Antibody variants against Coxiella burnetii SdhE

A helical glutamate, flanked by leucine and isoleucine side chains, stood out at the modelled binding site on SdhE, an FAD assembly factor from Coxiella burnetii. The binder was an antibody Fv. All structures and binding outcomes here were computed, reflecting a prediction model's judgement of the interface, and none was measured.

Target sequence: MNEPLASKKIRWKCRRGMLELDILLERFYEEKFRSLTKNEKEIFNQLLDQPDPLLYDWLLGHVTPESSEFKKIIRKIQQLSS

Starting Fv: VH: QITLKESGPTLVKPTQTLTLTCTVSGFSLTGSAVHWIRQPPGKALEWLGVILTSGLGEYNAAFMSRLTITKDNSKNQVVLTMNNMDPVDTATYYCARTLSGSRGIDYWGQGTLVTVSS VL: DIQMTQSPSSLSASVGDRVTITCKASQDVGSYLAWYQQKPGKAPKLLIYDADKRFTGVPDRFSGSGYGTDFTFTISSLQPEDIATYFCQQLHALPFTFGQGTKLEIK

This is the structural model for those sequences.
């Protein structure tokens, strides 16, 4: 299965234009995205559709999302930054 | 009014550790990232690193082995620590704030000259 | 590291002149480029961010343009207070590298 174009679209979505979000999301993409399962890649793609203020609060641990799938992927992003 | 001010020693001997403190006012370290940048006399500015609101540090790979940036949000202080100083590290050192909602740098401290010599 | 090359390294101009400084990136930086003014003995001040956006309070005689690797900074009508060194910085990728600077003098 050829994913190069789909992966580039996800990579493009990581760049929000906010320094801290960009560092967290782009570093996770470059270091961990390839090792994610197909389902985890789709969950990450859905996470990137969320508004920047909400995504920021989730990634910084100020708010916990209700979705168990978002919780799992957010934990993976947080572990890389620790 | 937004201000940043660097403080610390102005003379350091080779091999010693430099510690500089950036004291901020007019904004919260929980709301903005802070960069460290230096300028050797007559040379280009060099980006050293940034400490994010989360406390995560990102560093220029050229300095990474001897550079640490930490902060204390309650004291409004960001601390640069650079080990094993050398005369080539003589520069004016600045701390600077990230432009809100962007990637740029909007406000800089006045800078402090650090001379490394015996 | 992305290298930023400014041209010219120094420049003399008269009050009222149009001044142009260029900055070239060794890799595509999109629009993530800033321009700073540094007067002698002072810290840099942000003038232009995101290649073409003026920072708050910056006079409209200062402008920026470009995308990718080639960027231009312009002072439309030079004023005496514009004596300074001007720097570009890329903010696309770590480390956020600066140009070597352009020293501007009034003749």
């Amino acid at each position: 299965m050829n994913e190069p174009l789909a992966s580039k679209k996800i990579r493009w979505k990581c760049r929000r234009g906010m320094l801290e979000l960009d560092i967290l999301l782009e570093r996770f993409y470059e270091e961990k995205f390839r090792s994610l399962t197909k389902n985890e890649k789709e969950i990450f793609n859905q996470l990137l559709d969320q508004p920047d203020p909400l995504l920021y609060d989730w990634l910084l641990g100020h708010v916990t999302p209700e979705s168990s799938e978002f919780k799992k992927i957010i934990r993976k992003i947080q572990q890389l930054s620790s | 009014q937004i201000t940043l001010k660097e403080s610390g020693p102005t003379l350091v001997k080779p091999t010693q550790t430099l510690t500089l403190t950036c004291t901020v006012s007019g904004f919260s370290l929980t709301g903005s990232a802070v960069h460290w940048i230096r300028q050797p006399p007559g040379k280009a500015l060099e980006w050293l690193g940034v400490i994010l609101t989360s406390g995560l540090g990102e560093y220029n790979a050229a300095f990474m082995s001897r550079l640490t940036i930490t902060k204390d949000n309650s004291k409004n202080q960001v601390v640069l620590t650079m080990n094993n100083m050398d005369p080539v590290d003589t520069a004016t050192y600045y701390c600077a704030r990230t432009l809100s909602g962007s990637r740029g740098i909007d406000y800089w401290g006045q800078g402090t000259l650090v001379t490394v010599s015996s | 590291d992305i290298q930023m090359t400014q041209s010219p390294s120094s420049l003399s101009a008269s009050v009222g002149d149009r001044v142009t400084i260029t900055c070239k990136a060794s890799q595509d930086v999109g629009s993530y480029l800033a321009w700073y003014q540094q007067k002698p003995g002072k810290a840099p001040k942000l003038l232009i961010y995101d290649a073409d956006k003026r920072f708050t309070g910056v006079p409209d005689r200062f402008s920026g343009s470009g995308y990718g690797t080639d960027f231009t900074f312009t002072i439309s009508s030079l004023q005496p207070e514009d004596i300074a060194t001007y720097f570009c910085q890329q903010l696309h990728a770590l480390p956020f590298t600066f140009g070597q600077g352009t020293k501007l003098e009034i003749k």

Antibody residues carry the prefix H: (heavy) or L: (light) and are numbered sequentially along each chain, while target residues have no prefix. Each variant was made from, and compared with, the best design so far, called the template.

In the first template, H:Thr53 and H:Ser54 of CDR-H2 hydrogen-bonded to that glutamate, Glu20. H:Leu52 lay against Glu20 and Ile23, and H:Glu58 formed a salt bridge with Arg27. In CDR-H3, H:Arg103 stretched along Arg15, Gly17, Met18 and Leu19 and paired with Asp22. H:Thr98 and L:Phe96 also met Leu19, and L:Tyr32 rested on Arg15.

H:S32A/L:H92F scored below the template. H:32, in CDR-H1, had no stable contact as either residue. In CDR-L3, L:Phe92 kept the histidine's backbone hydrogen bond to Arg15 and added packing against Trp12 and Arg15. However, the pose shifted, and H:Ser54 lost its backbone bond to Glu20. The new contacts may not have repaid that shift, though neither substitution was tested alone.

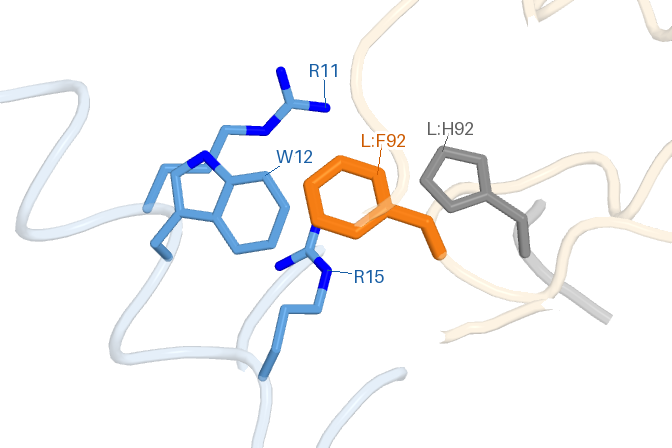
L:H92F beside target Arg11, Trp12 and Arg15, with the old side chain gray, the new one orange and target residues blue. Dashes in these pictures mark polar contacts in a single prediction; the description keeps to bonds found in a majority of the models.

H:S102F was predicted to bind far worse. The serine, in CDR-H3, had bonded backbone to backbone with Leu19, whereas the variant could not be placed reliably on the target. Such a close approach of main chains probably left no room for a phenyl ring.

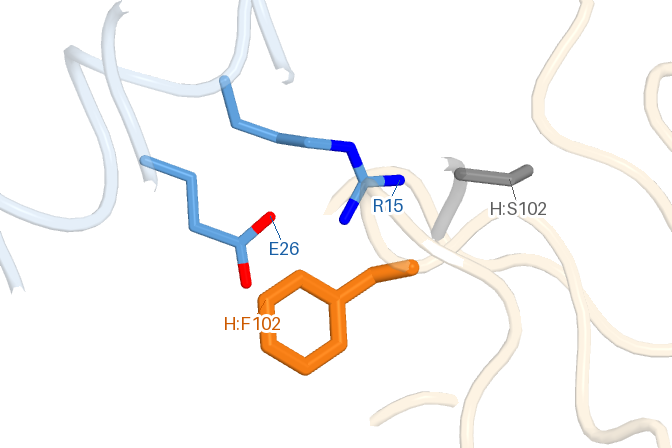
H:S102F with target Arg15 and Glu26, the template overlaid on the variant's pose.

H:T53Y/H:R103Q scored far below the template and gave no dependable binding arrangement. It replaced both the threonine that bonded to Glu20 and the arginine that paired with Asp22, so either the added bulk or the missing charge could have been responsible.

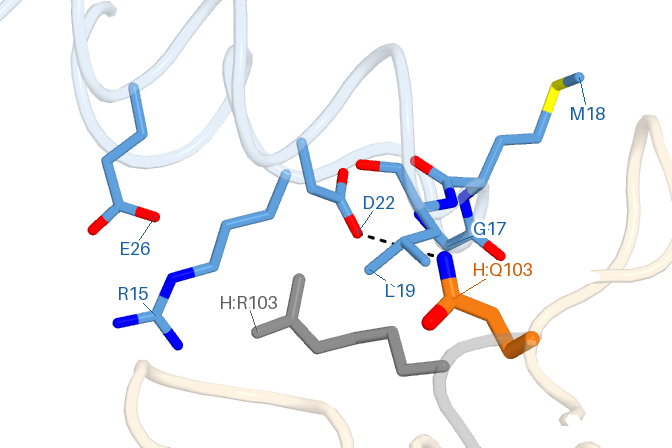
H:R103Q with target Arg15, Gly17, Met18, Leu19, Asp22 and Glu26.

H:G57T was predicted to bind far better and became the template. The glycine, in CDR-H2, had made no lasting contact, and the threonine only grazed Arg27, too little to explain the gain. A branched residue in place of flexible glycine may have steadied the loop.

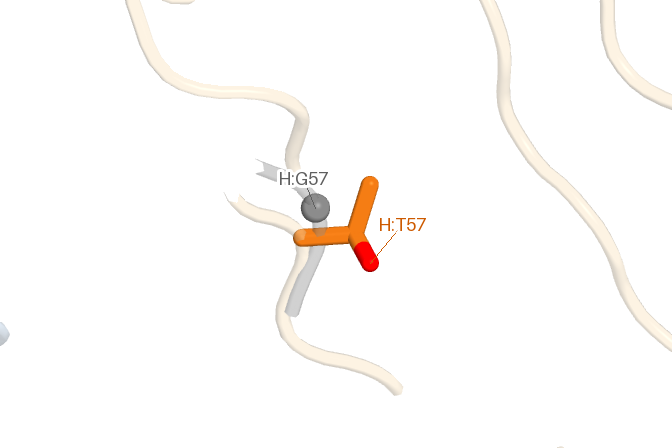
H:G57T, with no target residue near enough to draw.

H:L56Q probably scored below the new template. The CDR-H2 leucine had packed against Arg27 and Ser81, while glutamine merely brushed these, Ile23 and Leu24. The salt bridge from H:Glu58 to Arg27 also disappeared. A nonpolar side chain here may have helped hold Arg27 in position.

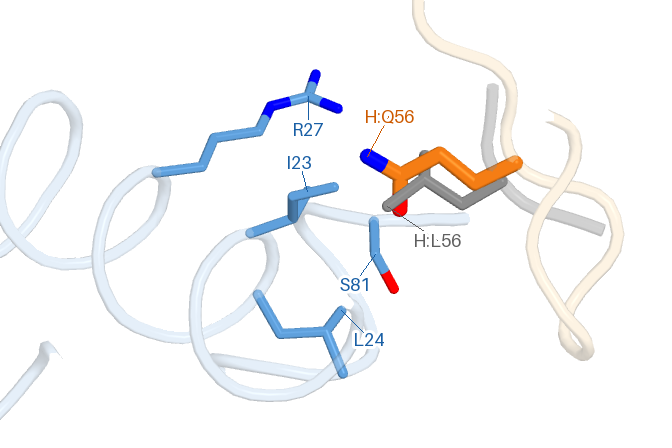
H:L56Q among target Ile23, Leu24, Arg27 and Ser81.

With H:R103D, predicted binding was far worse. Aspartate formed a salt bridge with Arg15, relieving the arginine's proximity to a like charge, but now faced the negative Asp22. Of the long packing surface only Gly17 remained, and H:Ser54 lost its bonds to Glu20. The arginine's reach and its pairing with Asp22 apparently outweighed any repulsion from Arg15.

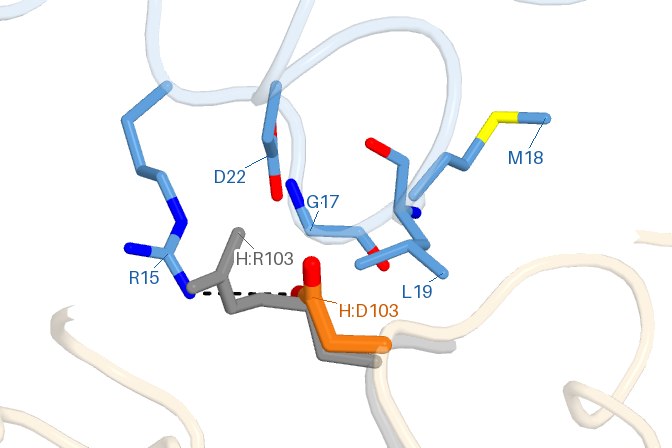
H:R103D with target Arg15, Gly17, Met18, Leu19 and Asp22.

H:L52K/L:Y32Q scored far below the template, and the antibody adopted a different pose. The leucine had covered Glu20 and Ile23, but lysine lay against Gln79, near the like charge of Arg75. The CDR-L1 tyrosine had covered Arg15 and Gly17, but glutamine bonded to Ser35, Glu40 and Lys76. Losing one or both packing side chains likely weakened the hold on the original site.

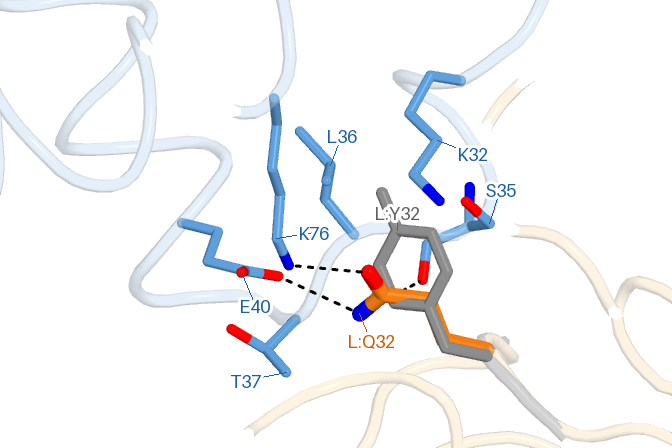
L:Y32Q with target Ser35, Leu36, Glu40 and Lys76, the template overlaid on the variant's pose.

H:L52K/H:T53K was predicted to bind far worse. Lysines might seem natural partners for Glu20, yet no credible complex emerged once they replaced the leucine's packing and the threonine's hydrogen bonding. Opposite charge was apparently no substitute for a close fit around the glutamate.

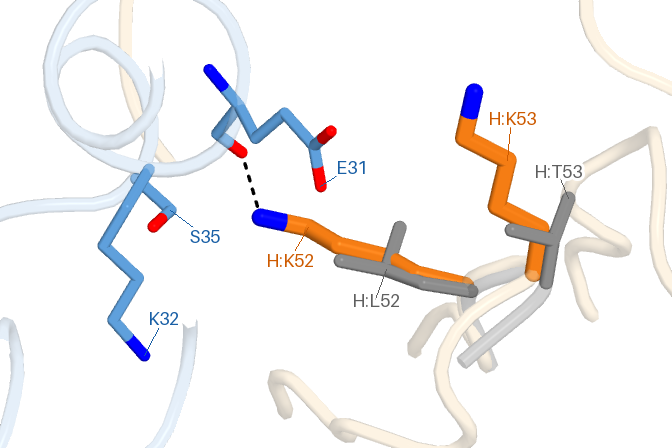
H:L52K/H:T53K with target Glu31, Lys32 and Ser35, the template overlaid on the variant's pose.

H:T53G/L:L91D scored far below the template, and its placement was uncertain. Glycine removed a side chain that had bonded to and packed against Glu20. L:Leu91, in CDR-L3, had no regular target contact, but a charge there might have disturbed the neighbouring loops. The two effects could not be separated.

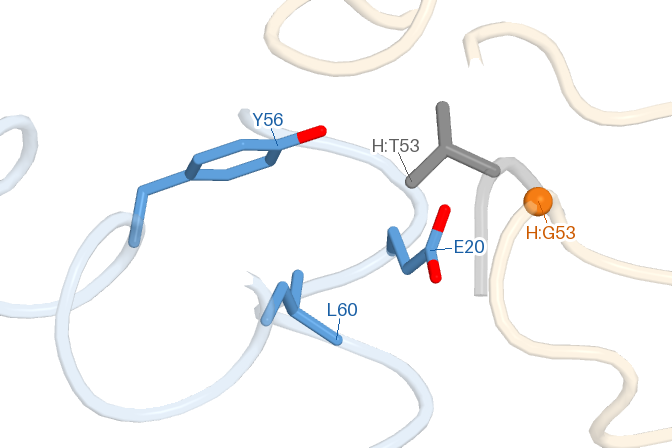
H:T53G with target Glu20, Tyr56 and Leu60.

H:T53V/L:A93R scored above the template, and both substitutions were carried forward. Valine gave up the threonine's side-chain hydrogen bond to Glu20, kept the backbone bond and packing, and also reached Leu60. H:Leu56 moved from Ser81 to Leu80, and H:Arg103 lost a backbone bond to Gly17. L:93, in CDR-L3, had no consistent contact before or after. Exchanging a hydroxyl for a methyl plausibly suited the nonpolar Leu60, although valine's share of the gain was not isolated.

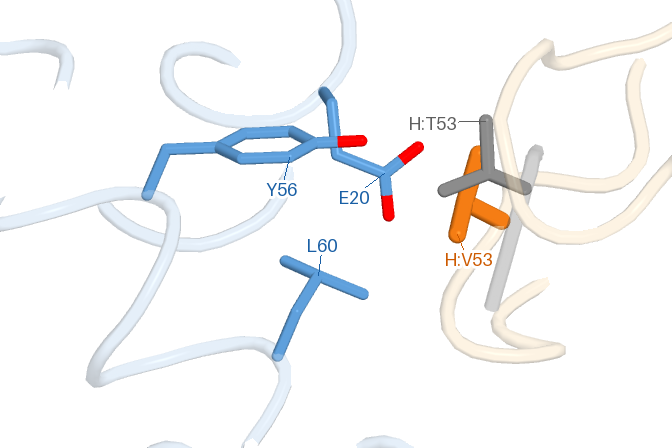
H:T53V with target Glu20, Tyr56 and Leu60.

H:S54R/H:S102A was predicted to bind slightly better and became the template. H:Ser54 had hydrogen-bonded to Glu20 and Ser81, whereas arginine lay against Leu60 and Gln78, presumably helped by its length. H:Ala102 preserved the backbone bond to Leu19, which thus needed no serine hydroxyl. In CDR-H1, the backbones of H:Thr30 and H:Gly31 gained bonds to His62 and Tyr56 respectively, while H:Leu52 exchanged contact with Leu19 for Leu24. The small gain belonged to the pair.

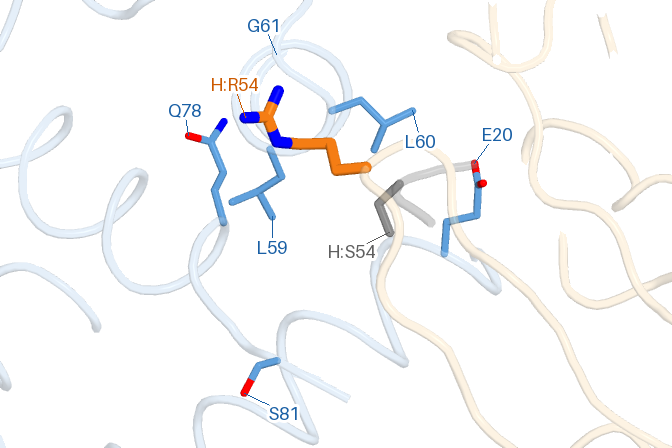
H:S54R with target Glu20, Leu59, Leu60, Gly61, Gln78 and Ser81.

H:S32H/H:R54N scored far below this template. Histidine, like serine, only skimmed Glu20. The shorter asparagine kept Leu60 but no longer reached Gln78. H:Thr30 also lost its bond to His62, and H:Leu52 came away from Glu20 and Leu24. Despite new contacts elsewhere, one or both substitutions seem to have unsettled CDR-H1 and CDR-H2.

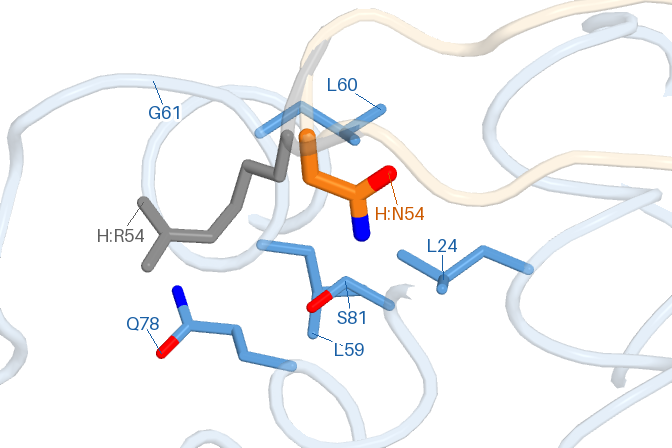
H:R54N with target Leu24, Leu59, Leu60, Gly61, Gln78 and Ser81.

For H:A33K/H:E58W, the prediction was far worse binding, with no trustworthy pose. H:Ala33, in CDR-H1, had lightly touched Glu20, and H:Glu58 had packed against Ile23 while pairing with Arg27. Tryptophan could not supply that salt bridge, and either larger side chain may have crowded the interface.

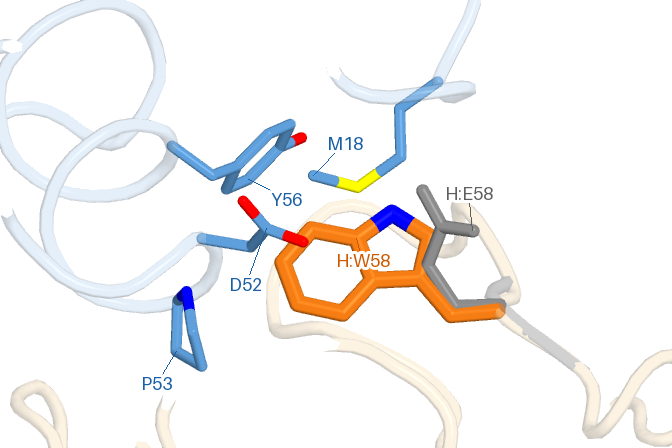
H:E58W with target Met18, Asp52, Pro53 and Tyr56, the template overlaid on the variant's pose.

H:T98Y scored far below the template. The threonine, at the base of CDR-H3, had sat against Leu19, and with tyrosine the antibody found no well-defined position. The ring probably took up space that Leu19 needed.

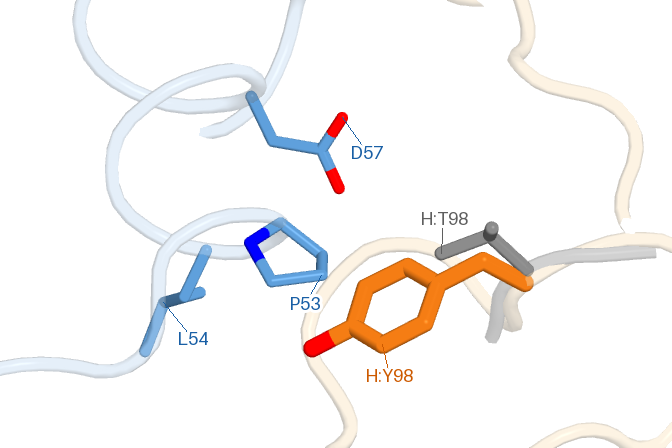
H:T98Y with target Pro53, Leu54 and Asp57, the template overlaid on the variant's pose.

H:V53E/H:T57S was predicted to bind far worse. Glutamate retained valine's packing against Glu20 and Leu60 and bonded to Tyr56, but it brought a negative charge beside Glu20. Serine kept the backbone bond that H:Thr57 by then made to Arg27 and added one to Ser82. The CDR-H1 bonds to His62 and Tyr56 vanished. Charge repulsion was a likely cause, though losing threonine's branch may also have mattered.

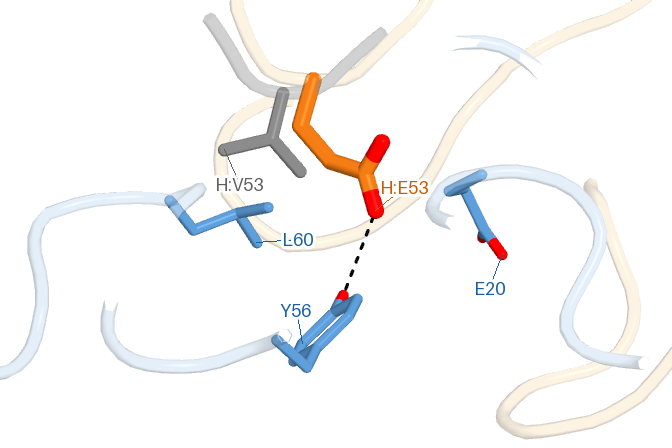
H:V53E with target Glu20, Tyr56 and Leu60.

H:L56W/H:R103V scored far below the template. Tryptophan kept leucine's contacts with Arg27 and Leu80, left Ser81, and reached Leu24, Gln78 and the backbone of Ser82. Valine still touched Gly17, Met18 and Leu19 but lost Arg15, the backbone bond to Gly17 and the salt bridge to Asp22. Removing the arginine was probably costly, as in H:R103D, but the bulky tryptophan may have contributed, since nearby H:Leu52 lost Glu20 and Leu24.

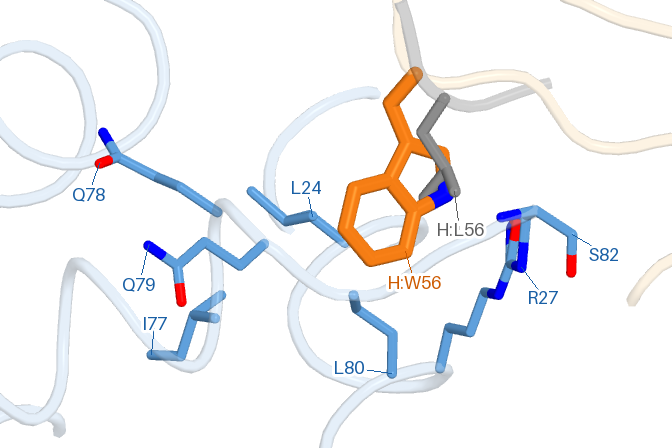
H:L56W with target Leu24, Arg27, Gln78, Leu80 and Ser82.

H:R54M was predicted to bind worse. Methionine stayed against Leu60 and made a backbone bond to Ser81, but lost the arginine's contact with Gln78. Nonpolar packing alone seemed insufficient here, suggesting that arginine's extra length or polar tip was useful.

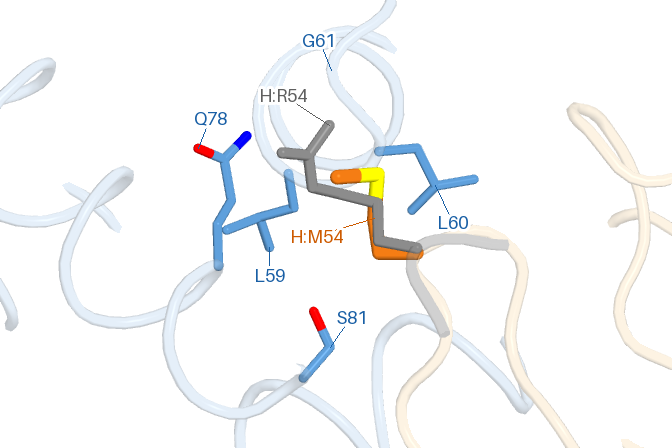
H:R54M with target Leu59, Leu60, Gly61, Gln78 and Ser81.

The best design overall carried H:T53V/H:S54R/H:G57T/H:S102A/L:A93R. It was predicted to bind far better than the starting Fv, and its interface was modelled with confidence.

Final Fv: VH: QITLKESGPTLVKPTQTLTLTCTVSGFSLTGSAVHWIRQPPGKALEWLGVILVRGLTEYNAAFMSRLTITKDNSKNQVVLTMNNMDPVDTATYYCARTLSGARGIDYWGQGTLVTVSS VL: DIQMTQSPSSLSASVGDRVTITCKASQDVGSYLAWYQQKPGKAPKLLIYDADKRFTGVPDRFSGSGYGTDFTFTISSLQPEDIATYFCQQLHRLPFTFGQGTKLEIK

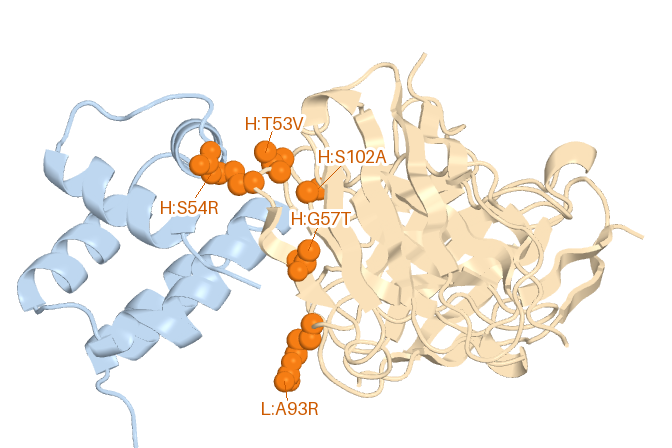
The whole final complex, with the target pale blue, the antibody pale orange and side chains that differ from the start as orange spheres.

The predictions favored an interface carried mainly by CDR-H2 and CDR-H3. Around Leu19 they favored compact residues, threonine at H:98 and alanine or serine at H:102, with arginine at H:103 spanning the target loop and pairing with Asp22. Around Glu20, Ile23 and Leu60, the preferred combination was nonpolar leucine at H:52, small branched valine at H:53 and a long arginine at H:54 reaching Gln78. Near Arg27 it was leucine at H:56, glutamate at H:58 and threonine at H:57, the only single substitution to give a large predicted gain. Backbone bonds from CDR-H1 supported these contacts, as did L:Tyr32 and L:His92 at Arg15 and L:Phe96 at Leu19.

The predictions disfavored aromatic rings at H:98 and H:102 and an acid at H:103. On the weaker evidence of paired substitutions, they also disfavored lysine at H:52, a charged, bulky or absent side chain at H:53, and giving up the salt bridge to Arg27.